# Designing a Minibinder for Molybdopterin Synthase

A tryptophan on a strand, with its broad aromatic face, distinguishes this site on the bacterial molybdopterin synthase catalytic subunit. Every structure and binding effect described here is predicted by computer rather than measured.

Target sequence: MEHITDQVLDPEVLKRETENPTCGALVVFEGTVRNHHRGRQVQRMEYTAYKPLAERVLQELEEETKQRFGVVECRIVHRIGELAIGEASVVIVVRSAHRGDAFDAAEWAIDTLKQRVPIWKNDFYTDGTRAYQDGVPLSACGSGEHDSTASDSASSRGS

Starting binder: QTAYEAFEEQYKSYKNMTATEQIVLIMKYGNYVEGDKELGKLGEKLYYAYLNYMTLKKAGEDKEAEEAAYQEFQRRAQKTIDLLIELLRNQ

Predicted starting complex, target first:
Amino acid sequence: MEHITDQVLDPEVLKRETENPTCGALVVFEGTVRNHHRGRQVQRMEYTAYKPLAERVLQELEEETKQRFGVVECRIVHRIGELAIGEASVVIVVRSAHRGDAFDAAEWAIDTLKQRVPIWKNDFYTDGTRAYQDGVPLSACGSGEHDSTASDSASSRGS
Amino acid sequence: QTAYEAFEEQYKSYKNMTATEQIVLIMKYGNYVEGDKELGKLGEKLYYAYLNYMTLKKAGEDKEAEEAAYQEFQRRAQKTIDLLIELLRNQ
């Protein structure tokens, strides 16, 4: 399955593909486009990825998530192109025997995705301006919310 | 309009772009040339040079290292652009 797509995300595809009778837990995370960012109203947004590297990094992230948390399935798909308010930009599906591991894995996966994957978000504000979200620096992997109004500001990726 | 023509139009203002705008331009058009292994390697190295620069810029604590990282990012960006242009022309 592709990890990067320009199509509307359908979580049901990932849920069907990961069905496993040994699993008692399913966690689905959707990151959705919000109508504001840092106090400014967002009209729409665009996601850009470097697909060859993003695909490999996402595949590796899925495997690392499974190994770290002992979960059975971890599947990640990120949408690129122009998205409207409320549309899902990312879906993560985790399947595990028990719920605690699934929640922990899903949270770790989305946080780590934001740190590692070459995906940029460009917000289009209702006042006619736009700003790129910078990538999260590897050595500063906290919230990743270095604020700047300039187009080269440190990034906060929406979810 | 071809991908090459669209790239060249945007590339006219490249020197006035931020590092983030520059790498997004390169990566956006790099996607038009899927499967080229040399471009893939250059793009990966460029991305990590970008992250290193952005880390140092955010910290703001070592201006010499920040400048060196910026120059390394620019060097890798130009190398990637040179190959990208060649590949886009062949589309």

The 91-residue minibinder meets the target through helices 2 and 3, around the target's Trp120. Edits are always to the binder, and each variant is built from and compared with the running best, initially the starting design.

## Variant 1

Problem: Binder Asn31 hydrogen-bonds to the backbone of target Ala49 and Lys51. Binder Tyr47 packs against target Leu53, Val117, Pro118 and Trp120, with backbone hydrogen bonds too. What does N31D+Y47E do?

Solution: It scores far below the start, and no reliable pose emerges. Carboxylates probably replace a hydrogen-bond donor and a nonpolar ring poorly, though their effects cannot be separated.

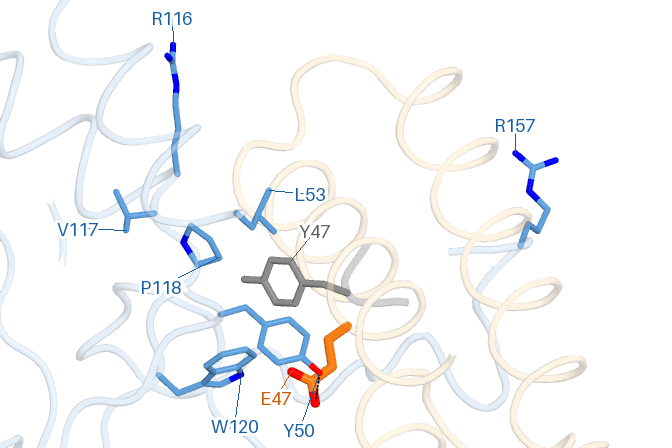
Y47E near target Leu53, Pro118 and Trp120, with the old side chain gray, the new one orange and target residues blue. In every panel, a dashed line is a polar contact in that particular model; the text follows the consensus of the predictions, so the two can differ.

## Variant 2

Problem: Binder Met27 lies against target Tyr50 and Trp120. How does M27R fare?

Solution: It is far inferior by the score, with no dependable placement. This aromatic pocket likely disfavors a buried charge.

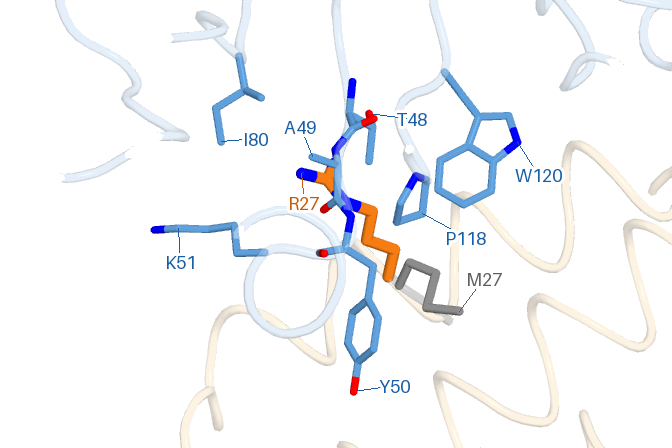
M27R, laid onto the earlier pose, near target Tyr50 and Trp120.

## Variant 3

Problem: Binder Glu34, in a loop, grazes target Lys51, while binder Leu51, in helix 3, makes no lasting contact. What follows from E34S+L51K?

Solution: The predicted effect is positive, and this becomes the running best. The binder shifts, its Ser34 packing against target Pro52 and its Lys51 hydrogen-bonding to target Gln115's backbone. Either contact could contribute.

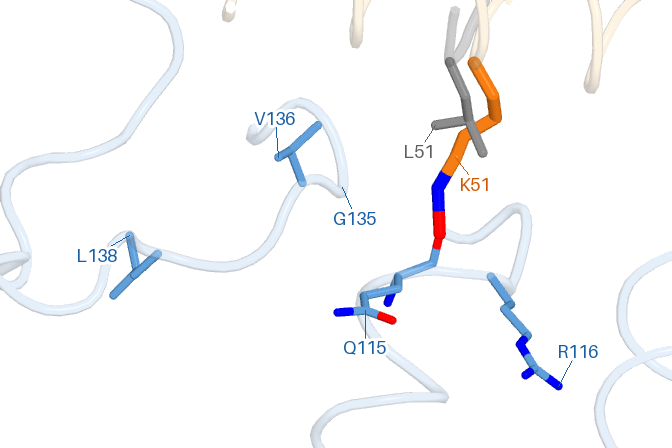
L51K near target Gln115 and Arg116.

## Variant 4

Problem: Binder Gly43, in helix 3, only brushes target Tyr50. What is expected of G43M?

Solution: It is superior by the score and is carried forward. Binder Met43 and Ser34 now pack against target Tyr50, although binder Tyr47 loses its packing on target Arg116. Methionine plausibly fills space that glycine leaves empty.

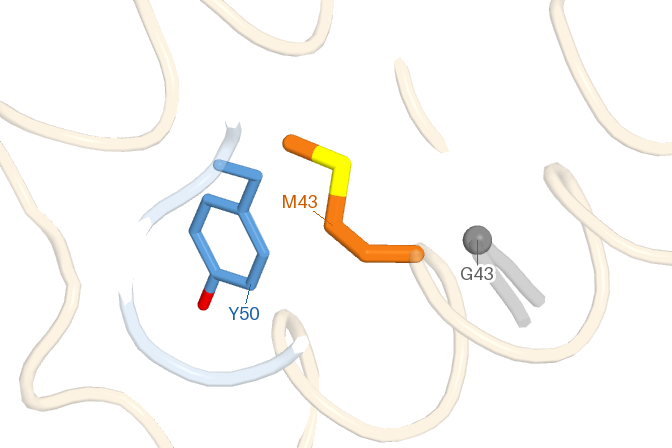
G43M beside target Tyr50.

## Variant 5

Problem: Binder Ile23 and Tyr50 both rest on target Trp120. How does I23Y+Y50N compare?

Solution: It scores far below the running best. Binder Tyr23 keeps the contact, but Asn50 scarcely reaches the tryptophan. Lost aromatic packing, added bulk or both may be responsible.

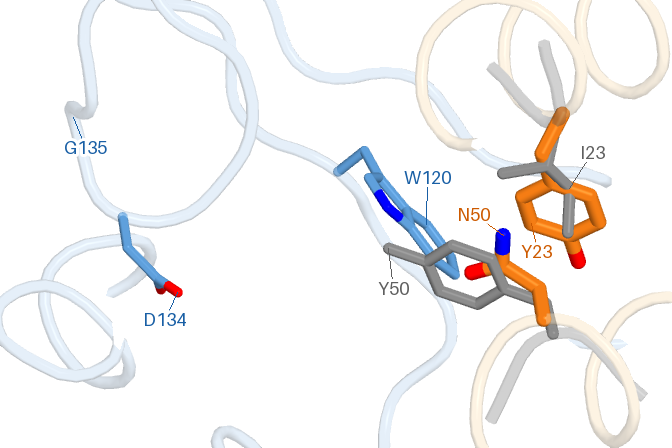
I23Y+Y50N around target Trp120.

## Variant 6

Problem: Binder Glu21, in helix 2, leans on target Tyr132. What happens with E21A?

Solution: The score is about level, so the running best stays. Alanine hardly meets the target's ring, suggesting that this contact is dispensable.

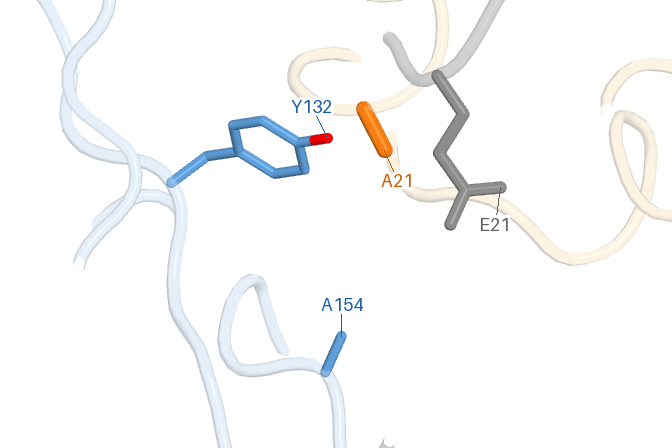
E21A near target Tyr132 and Ala154.

## Variant 7

Problem: Binder Tyr47 now packs against target Leu53, Pro118 and Trp120 and hydrogen-bonds to target Arg116's backbone. What does Y47F change?

Solution: The predicted effect is neutral, and the edit is not kept. Phenylalanine retains the packing without the hydrogen bond, so the ring apparently matters more than the hydroxyl.

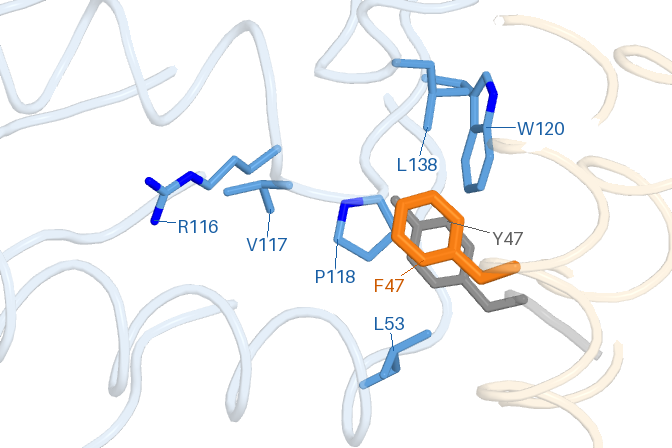
Y47F among target Leu53, Arg116, Pro118 and Trp120.

## Variant 8

Problem: Binder Asn31 holds its backbone hydrogen bonds and now touches target Tyr50. How does N31Y score?

Solution: It scores below the running best. Tyrosine packs against target Ile80 instead, and binder Thr20 leaves target Tyr132. The new packing seemingly cannot replace the amide's hydrogen bonds.

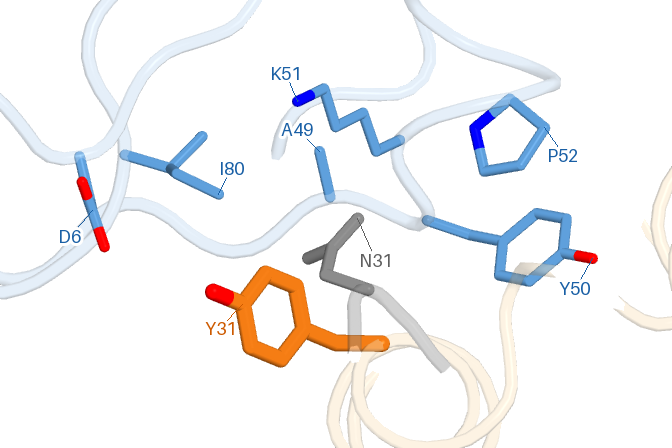
N31Y near target Ala49, Lys51 and Ile80.

## Variant 9

Problem: Binder Ile23 meets target Trp120 from helix 2. What is the effect of I23V?

Solution: The designs score about alike, and isoleucine stays. Valine still packs against the tryptophan, so a smaller branched hydrocarbon seems sufficient.

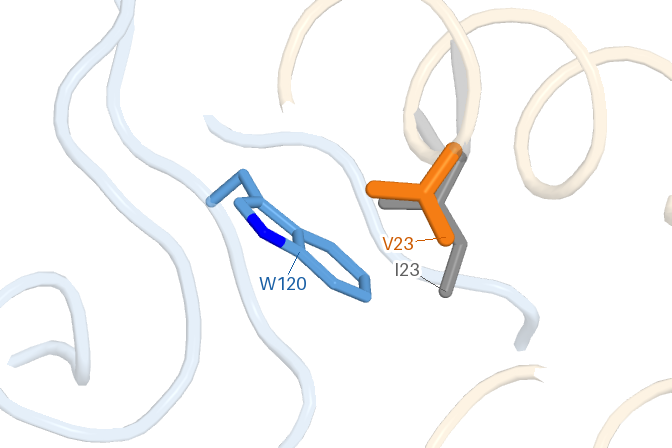
I23V beside target Trp120.

## Variant 10

Problem: Binder Ile23 contacts target Trp120, and binder Lys28 lies against target Thr48. What about I23H+K28I?

Solution: The pair is expected to hurt greatly. Binder Ile28 maintains its contact, whereas His23 only skims the tryptophan. A polar ring may suit that face poorly, but neither edit is tested alone.

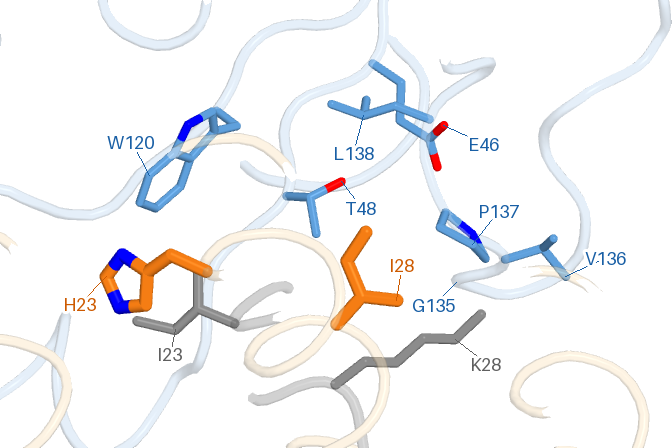
I23H+K28I near target Thr48 and Trp120.

## Variant 11

Problem: Binder Val24 nestles among target Thr48, Trp120 and Tyr132, and binder Tyr50 adjoins target Trp120. Where does V24W+Y50S land?

Solution: It is far inferior by the score. Binder Trp24 additionally reaches target Glu46, but Ser50 loses the tryptophan and Thr20 loses target Tyr132. Crowding, the missing ring or both could explain this.

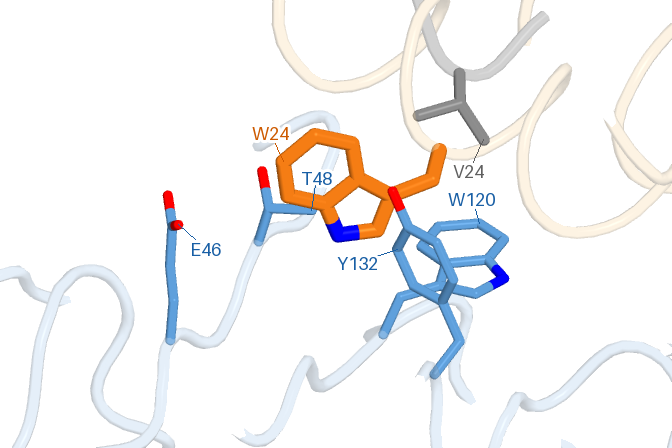
V24W among target Glu46, Thr48, Trp120 and Tyr132.

## Variant 12

Problem: Binder Asn31, in helix 2, bonds to the backbone of target Ala49 and Lys51. What does N31P bring?

Solution: The predicted effect is strongly negative, and the pose is uncertain. Proline cannot donate hydrogen bonds and may distort the helix.

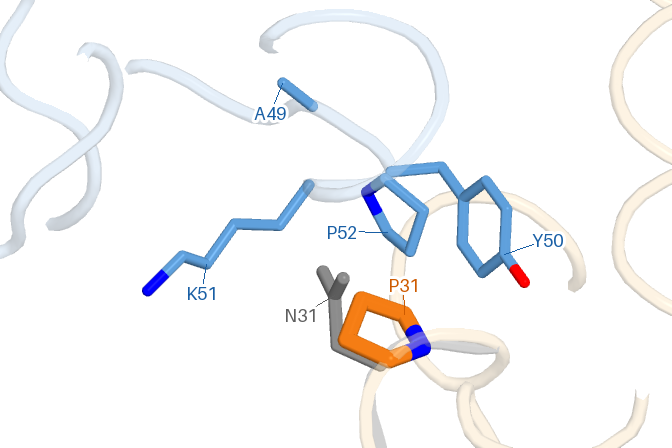
N31P, laid onto the earlier pose, near target Ala49 and Lys51.

## Variant 13

Problem: Binder Met43 packs against target Tyr50, while binder Glu67, in helix 4, has no regular target partner. How does M43F+E67A perform?

Solution: It is expected to hurt. Binder Phe43 still meets target Tyr50, and Ala67 stays clear of the target. The contacts leave this result unexplained.

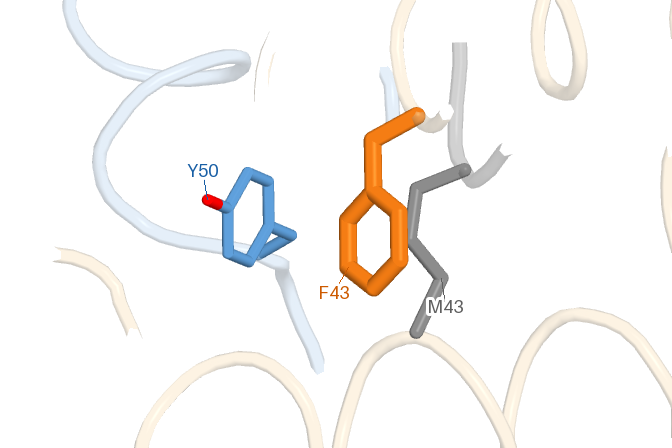
M43F beside target Tyr50.

## Variant 14

Problem: Binder Val24 touches target Thr48, Trp120 and Tyr132, and binder Gly40 grazes target Tyr50. What comes of V24R+G40I?

Solution: It is inferior by the score. Binder Ile40 gains packing on target Tyr50 and Pro52, but Arg24 retains only Trp120. Binder Thr20 and Ser34 also lose contacts, so either edit may be displacing its neighbors.

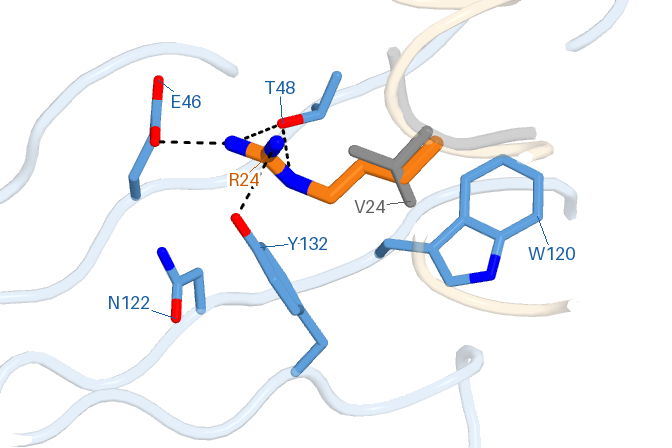
V24R near target Thr48, Trp120 and Tyr132.

## Variant 15

Problem: Binder Asn31 bonds to the target backbone, while binder Glu44 touches target Leu53 and forms a salt bridge with target Arg56. What does N31K+E44W yield?

Solution: It scores far below the running best. Binder Lys31 only brushes target Tyr50, and binder Trp44 packs against target Leu53, Arg56 and Val57. The lost hydrogen bonds and salt bridge probably outweigh that packing, in unknown shares.

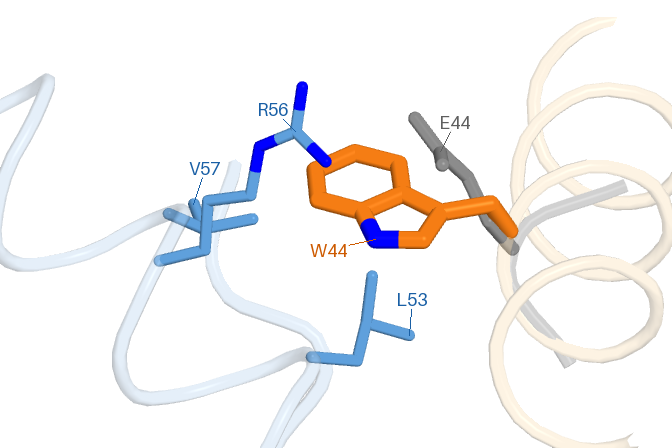
E44W near target Leu53, Arg56 and Val57.

## Variant 16

Problem: Binder Ser34 touches target Tyr50 and Pro52, and binder Tyr47 sits among target Leu53, Arg116, Pro118 and Trp120. How does S34G+Y47F compare?

Solution: The score is essentially unchanged, and neither edit is kept. Binder Gly34 loses its contacts, while Phe47 again packs without the hydrogen bond. Since Y47F alone is neutral, serine's contacts appear to add little.

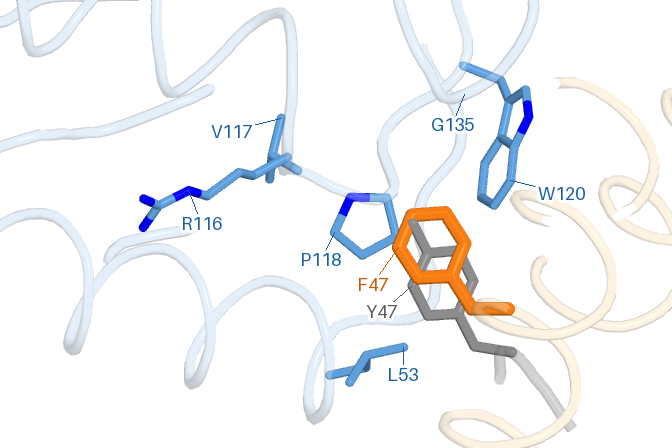
Y47F near target Leu53, Pro118 and Trp120.

## What this target wants

The overall best is variant 4, carrying E34S+L51K+G43M. It scores far above the start and has a confidently predicted interface.

Final binder: QTAYEAFEEQYKSYKNMTATEQIVLIMKYGNYVSGDKELGKLMEKLYYAYKNYMTLKKAGEDKEAEEAAYQEFQRRAQKTIDLLIELLRNQ

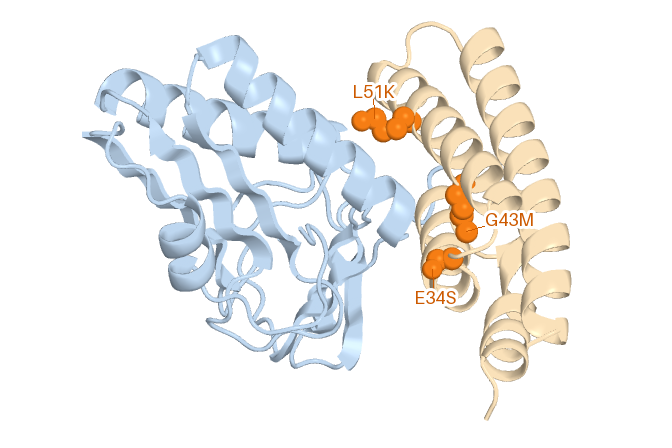
The final complex, with the target pale blue, the binder pale orange and side chains that differ from the start as orange spheres.

The predictions favor nonpolar cover for target Trp120: isoleucine or valine at binder position 23, methionine at 27, and tyrosine or phenylalanine at 47. Binder Val24 and Tyr50 complete that cover, though both are changed only in pairs. Target Tyr50 is best served by methionine at binder position 43.

Among polar contacts, the predictions most clearly favor binder Asn31, whose amide bonds to the target backbone. Binder Glu44, paired with target Arg56, and binder Lys51, bonded to target Gln115, are worth retaining on less direct evidence. Binder positions 21 and 34 look more tolerant.

The predictions discourage replacing binder Asn31 or putting arginine at 27. Paired edits also warn against charge at 47, large side chains at 23 or 24, and small polar ones at 50.